User: The target is an XRE family transcriptional regulator from Verrucomicrobiales: MATRSLSKSFGGVVRAHRTKQNLTQEQVAERAGIHPTYVGMVERGERNCSLDIAAEIATALEVPLSQLVEEAEVSQRKKAIPVNRKGRQL

The starting binder is a 92-residue miniprotein: QNRLPEFESEDEFIRFLVREMRKNPRLDGSDIYYVFEYIREGEVELDRDLARELRWLARRFLRENRRNRSPYTRRYRREIRRDLRYAERVLQ

Folding the sequences together gives this model.
Amino acid sequence: MATRSLSKSFGGVVRAHRTKQNLTQEQVAERAGIHPTYVGMVERGERNCSLDIAAEIATALEVPLSQLVEEAEVSQRKKAIPVNRKGRQL
Amino acid sequence: QNRLPEFESEDEFIRFLVREMRKNPRLDGSDIYYVFEYIREGEVELDRDLARELRWLARRFLRENRRNRSPYTRRYRREIRRDLRYAERVLQ
């Protein structure tokens, strides 16, 4: 019954959407009104973002927050998006 | 439709990400670093095809950001030079 962190799964989903849309972390941060370092932390699952921050990121990605959360839950159950097990953090 | 593919494995996800990065007009060093971190931890084999793609991405990132002074970009240059050498060793 190993449980992968939803925050890590959410971060992976955000990274996948951002890359698919040809955006950098700096560009998402600008659209969302948050610091680029914070976007990186969210994507690596190092910080549990508030619902409001998650919503701003969803708006920046032009993807409904409900879809991001659904995709994160699917990923969490399937364990198909890698999570950092030992991190050198940047 | 903006939905992500349903990935069946970490390998499938990593290869999807590499393909999307190849299309990006502006590479993000955090993505290249992320992929190499996963490979270094042994979750995806760095076969010759993947090594060629990552070499290309790493070289492109370093070329395009040689004089970029953004702290968010600069932090990745050193790490990606190391990652490039790893991909090059696989290809030699």

Where do they meet?

Expert: The binder's opening loop and first two helices lie against the target's helical stretch from Val13 to Lys20 and the residues just beyond it. They also meet the target's tail around Pro82, while the binder's fourth helix reaches target Leu90. All structures and binding outcomes here come from computation, not experiment.

User: The starting binder is the parent sequence for the first step, F7W+E79R. Binder Phe7 grazes target Lys78 and Ala80, and binder Glu79 rests on target Leu90. What happens?

Expert: The variant is predicted to bind more weakly, so the parent sequence stays. Trp7 only skims the target, Arg79 has no stable partner, and the binder shifts. Either change could be responsible.

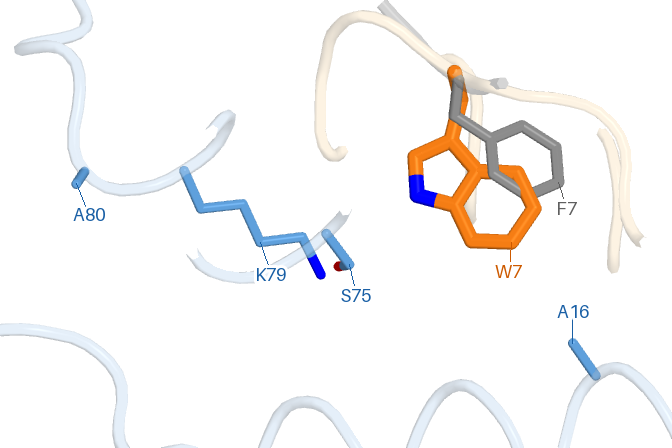
F7W near target Ala16, Ser75, Lys79 and Ala80, with the old side chain gray, the new one orange and target residues blue. These views use one predicted model apiece and draw its polar contacts as dashes; the text follows the consensus of the predictions, so the two can differ.

User: What about F7N+I14M? Besides Phe7's light contacts, this involves binder Ile14, which sits against target Pro82.

Expert: Predicted affinity is far lower, with no reliable binding arrangement. Losing the aromatic ring or the branched side chain may loosen the hold on the target's tail.

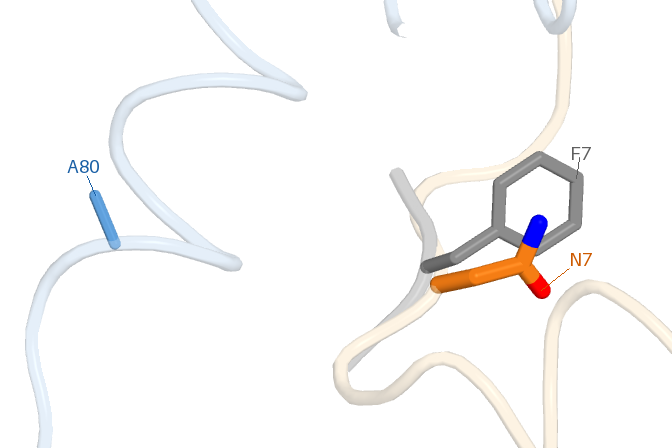
F7N beside target Ala80.

User: And I14E+R75K? Binder Ile14 touches target Pro82, and binder Arg75 touches target Leu90.

Expert: This comes out far behind in the prediction. Glu14 forms a salt bridge with target Arg15, but Lys75 finds no partner and the binder moves, losing packing on target Ala80 and Ile81. The new charge pair apparently cannot make up for that.

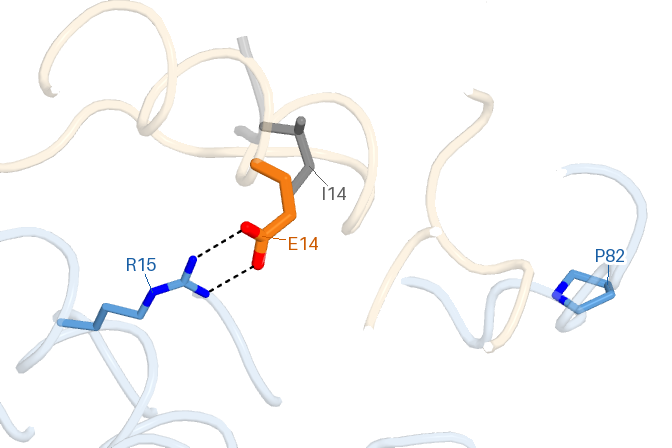
I14E with target Arg15 and Pro82.

User: In Y34M+E41M, both positions are in the binder's second helix. Tyr34 lies against target Arg15 and hydrogen-bonds to the backbone of target Pro82, while Glu41 brushes target Asn84 and Arg85. What is the result?

Expert: The pair is expected to hurt badly. Met34 still contacts Arg15 but has no hydroxyl for the hydrogen bond, a plausible cost. Met41 just reaches target Lys86 and may share the blame.

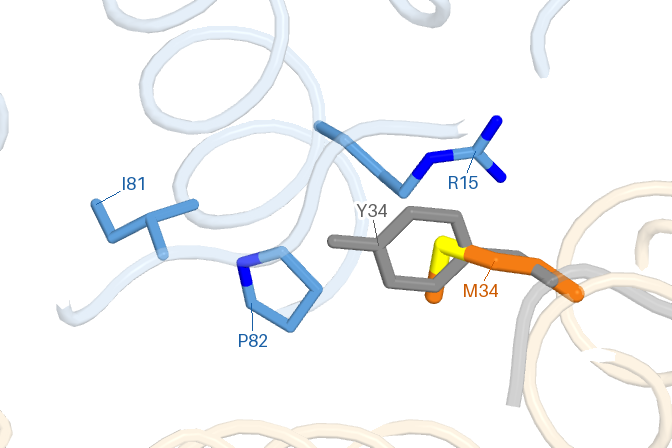
Y34M with target Arg15, Ile81 and Pro82.

User: How does M21E+D31E fare? Binder Met21 grazes target Thr19. Binder Asp31 hydrogen-bonds to it and forms salt bridges with target Arg15 and Arg18, close to the like-charged target Glu43.

Expert: It is predicted to bind much more weakly, and no dependable complex emerges. Glutamate keeps the charge at 31, but its extra length may misplace it. The added charge at 21 could also matter.

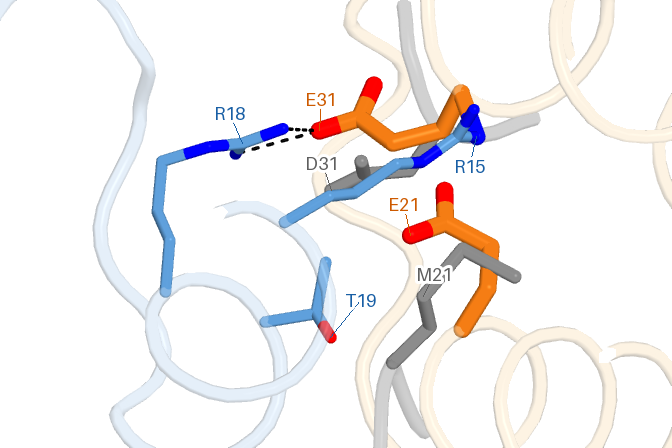
D31E and M21E near target Arg15, Arg18 and Thr19.

User: Binder Asp28, in a loop, forms a salt bridge with target Arg18, touches target Thr24 and hydrogen-bonds to the backbone of target Gln25. What does D28V do?

Expert: Predicted affinity is about the same, and the parent sequence stays. Val28 nestles against Thr24 and Gln25, so nonpolar packing may compensate for the missing polar bonds.

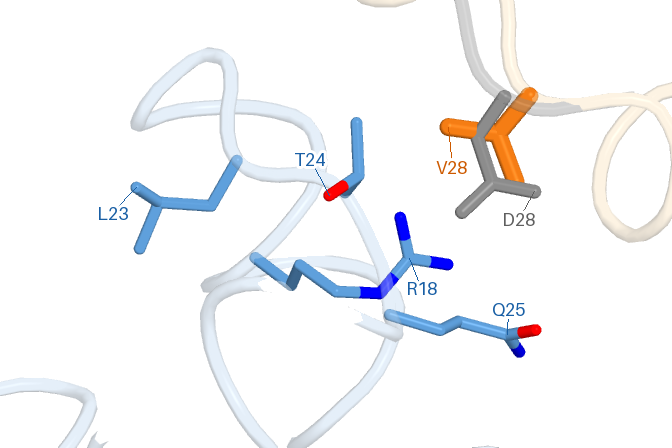
D28V among target Arg18, Leu23, Thr24 and Gln25.

User: Next is F13Q+L17H, in the binder's first helix. Phe13 contacts target Ala16, Ile81 and Pro82, and Leu17 contacts target Thr19.

Expert: The prediction puts it far behind, without a credible placement. Both changes make a hydrophobic face more polar, which probably suits the target's alanine, isoleucine and proline poorly.

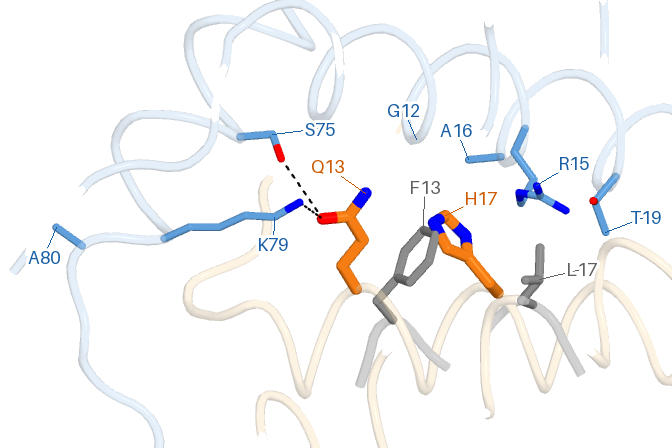
F13Q and L17H with target residues including Gly12, Arg15, Ala16 and Thr19.

User: What of L17F+Y33R? Binder Leu17 leans on target Thr19, and binder Tyr33 on target Leu90.

Expert: Predicted affinity drops steeply. Phe17 spreads across target Arg15, Ala16 and Thr19, yet Arg33 loses Leu90, and packing on target Ala80 and Ile81 disappears. Crowding at 17 or the missing ring at 33 could explain it.

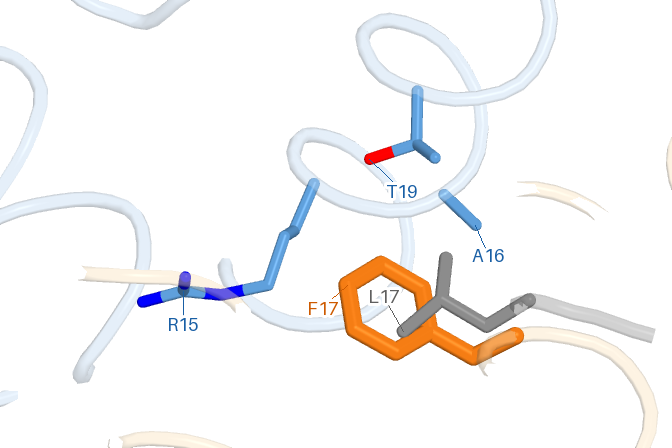
L17F against target Arg15, Ala16 and Thr19.

User: And K23E+L27E? Binder Lys23 and Leu27 only skim target Asn22 and Thr24, respectively.

Expert: These are expected to hurt greatly, and the modelled complex is unreliable. Such faint contacts don't explain that; the added negative charge might disturb the binder's own loop.

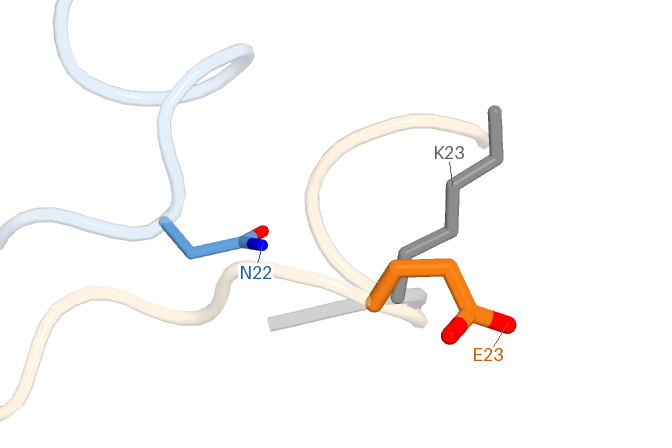
K23E near target Asn22, with the variant overlaid on the parent's pose.

User: What does L17W do alone, at the binder's contact with target Thr19?

Expert: The binder is predicted to bind far more weakly, with no well-defined position. Tryptophan is probably too bulky against the target helix, which fits the phenylalanine result too.

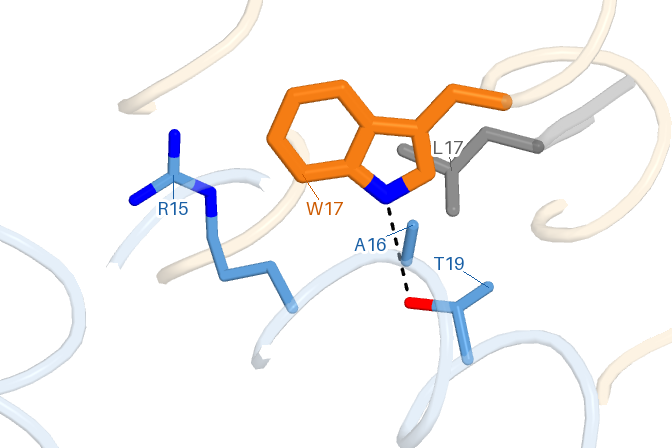
L17W beside target Arg15, Ala16 and Thr19.

User: Binder Leu4 sits among target Val13, Ala16, His17 and Glu71, and its backbone hydrogen-bonds to Glu71. How does L4F fare?

Expert: It falls far behind in the prediction, yielding no trustworthy complex. Phenylalanine is also hydrophobic, so this pocket seems to select for leucine's size and shape.

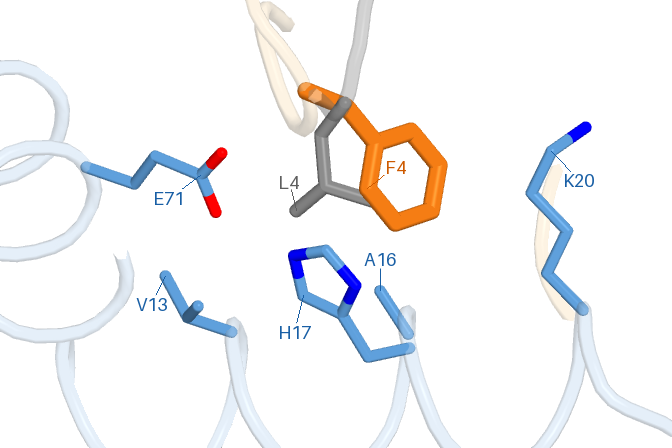
L4F among target Val13, Ala16, His17, Lys20 and Glu71.

User: What about E6R? Binder Glu6 makes only glancing contact with target Lys78.

Expert: It is expected to hurt. Arg6 grazes target Val74, and the binder's first helix loses some packing. A positive charge may be unwelcome near Lys78.

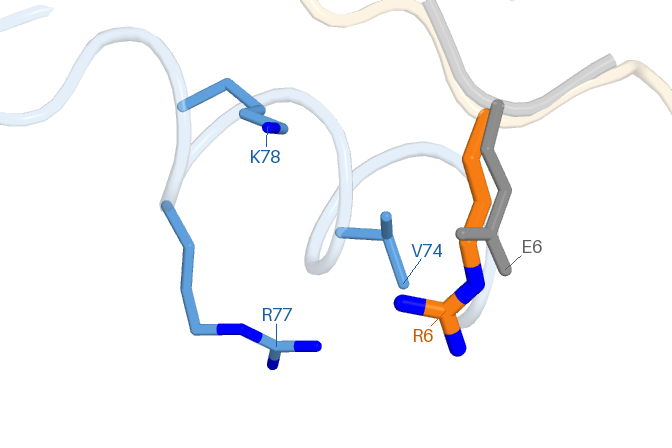
E6R near target Val74, Arg77 and Lys78.

User: Then F7D+Y34D? Binder Phe7 brushes target Lys78 and Ala80, while binder Tyr34 links target Arg15 and Pro82.

Expert: Predicted affinity is much lower, and no convincing arrangement appears. Despite the positive target residues nearby, short acids probably cannot replace the surface that the rings provide.

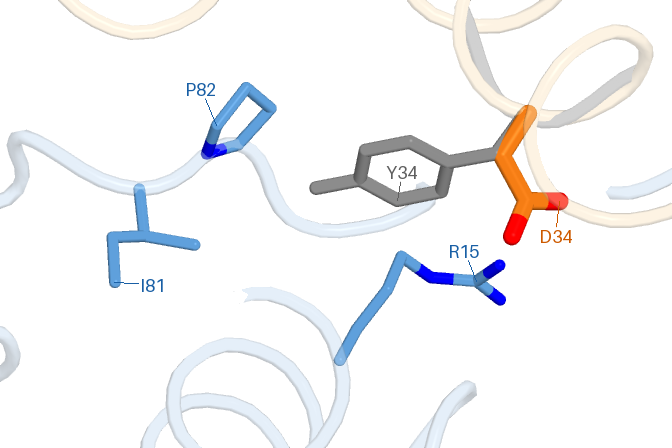
Y34D with target Arg15, Ile81 and Pro82, overlaid on the parent's pose.

User: How about D28N, at the binder aspartate that engages target Arg18, Thr24 and Gln25?

Expert: This is predicted to bind much more weakly. Asn28 hardly reaches those residues, and the binder shifts. Asparagine seems to offer neither aspartate's salt bridge nor valine's packing.

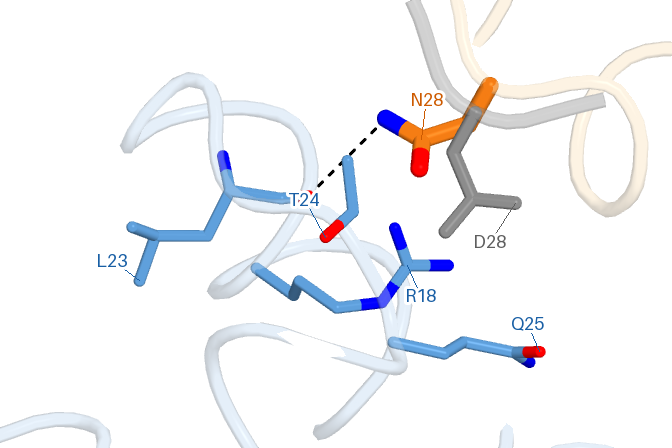
D28N among target Arg18, Leu23, Thr24 and Gln25.

User: What does R26H+D31Y do? Binder Arg26 touches target Thr24 and pairs with target Glu26, and binder Asp31 pairs with target Arg15 and Arg18.

Expert: It comes out far behind in the prediction, with no reliable docking. Both changes remove charges used in salt bridges, and tyrosine may also crowd the arginines.

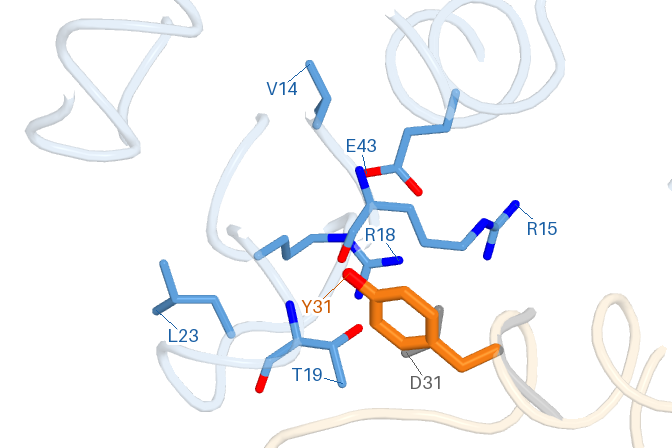
D31Y near target Arg15, Arg18, Thr19 and Glu43, overlaid on the parent's pose.

User: And R3E+Y72Q? Binder Arg3 forms a salt bridge with target Glu70, and binder Tyr72 lies against target Glu26, Pro36 and Thr37.

Expert: The variant is predicted to bind more tightly and becomes the parent sequence. Glu3's backbone hydrogen-bonds to target Lys20, while Gln72 just grazes target Gln25. Binder Phe16 and Leu17 gain packing on target Ala16, though Leu17 leaves Thr19. The first helix may seat better, but neither change can be credited alone.

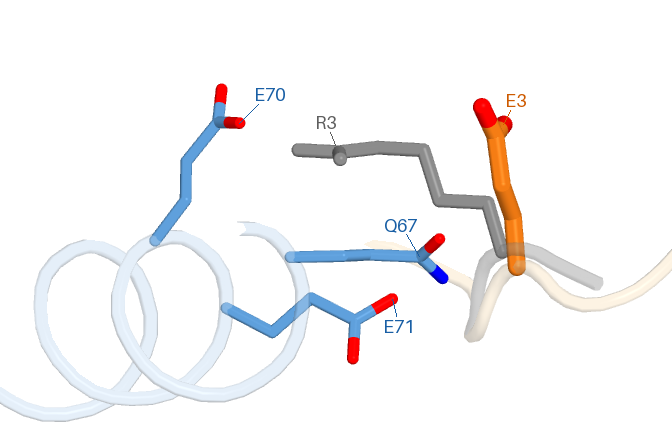
R3E near target Gln67, Glu70 and Glu71.

User: What about F13Y+Y86L? Binder Phe13 now touches target Gly12, Ala16, Ile81 and Pro82. Binder Tyr86 has no lasting target contact.

Expert: Predicted affinity is higher, and both changes join the parent sequence. Tyr13 keeps most of the ring's packing and hydrogen-bonds to the backbone of Gly12. Binder Glu37 also gains a salt bridge with target Arg44. The hydroxyl is a likely contributor, although Leu86, still without a partner, could act indirectly.

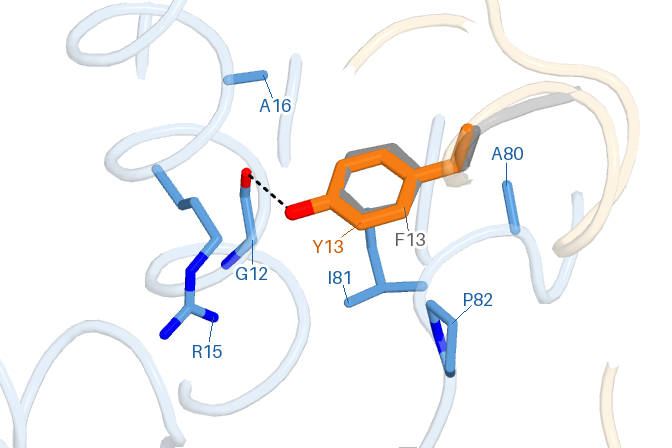
F13Y with target residues including Gly12, Ala16, Ile81 and Pro82.

User: Binder Arg69 is in a loop and makes no consistent target contact. What does R69P do?

Expert: It is expected to help and is carried forward. Pro69 has no target partner either, but binder Gln72 now packs against target Leu90 and hydrogen-bonds to its backbone, and binder Glu41 bonds to the backbone of target Arg85. Proline may stiffen the loop and position the fourth helix.

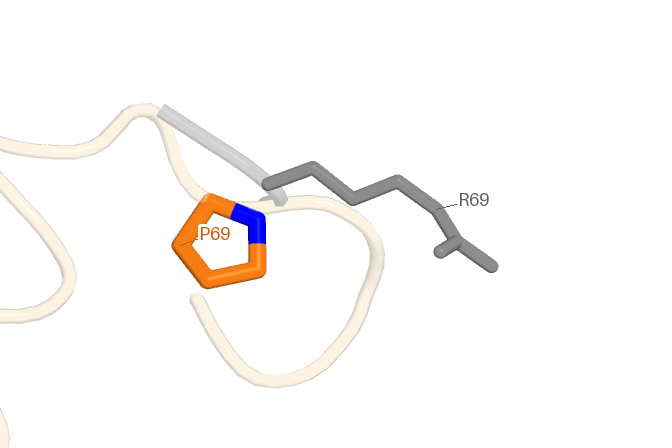
R69P, with no target residue close enough to draw.

User: And Y33R+Y76L? Both binder tyrosines rest on target Leu90, and Tyr76 also hydrogen-bonds to its backbone and to target Gln89.

Expert: This comes out behind in the prediction, so the parent sequence stays. Neither new residue holds the target, and the tail contacts gained with Pro69 vanish. The rings probably help anchor the tail's end.

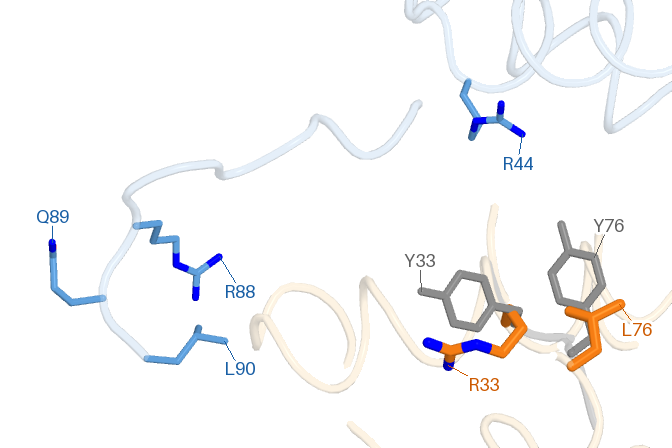
Y33R and Y76L near target Arg44, Arg88, Gln89 and Leu90.

User: Which design is best overall?

Expert: It carries R3E+F13Y+R69P+Y72Q+Y86L and is predicted to bind far more tightly than the start, with a confidently modelled interface: QNELPEFESEDEYIRFLVREMRKNPRLDGSDIYYVFEYIREGEVELDRDLARELRWLARRFLRENRRNPSPQTRRYRREIRRDLRLAERVLQ

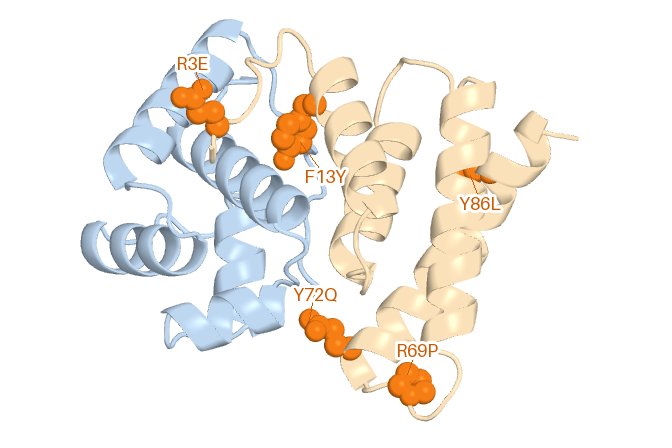
The final complex, with the target pale blue, the binder pale orange and the changed side chains as orange spheres.

User: So what does this target want from a binder?

Expert: The predictions favor closely fitted hydrophobic residues along the target helix: leucine at binder position 4 by target Val13 and His17, and leucine at 17 by target Ala16 and Thr19. Single changes argue against phenylalanine at 4 and tryptophan at 17. At binder position 28, aspartate or valine serves, but asparagine does not.

Paired changes, which are less conclusive, favor binder Asp31 facing target Arg15 and Arg18, with Tyr34 against Arg15. They also favor binder Tyr13 between target Gly12 and Ile81, Ile14 on target Pro82, and Tyr33 and Tyr76 around target Leu90.

Proline at binder position 69 is predicted to help without touching the target. Avoid arginine at binder position 6, and be wary of trading the packed rings and aliphatic side chains for charged ones, even where a salt bridge is within reach.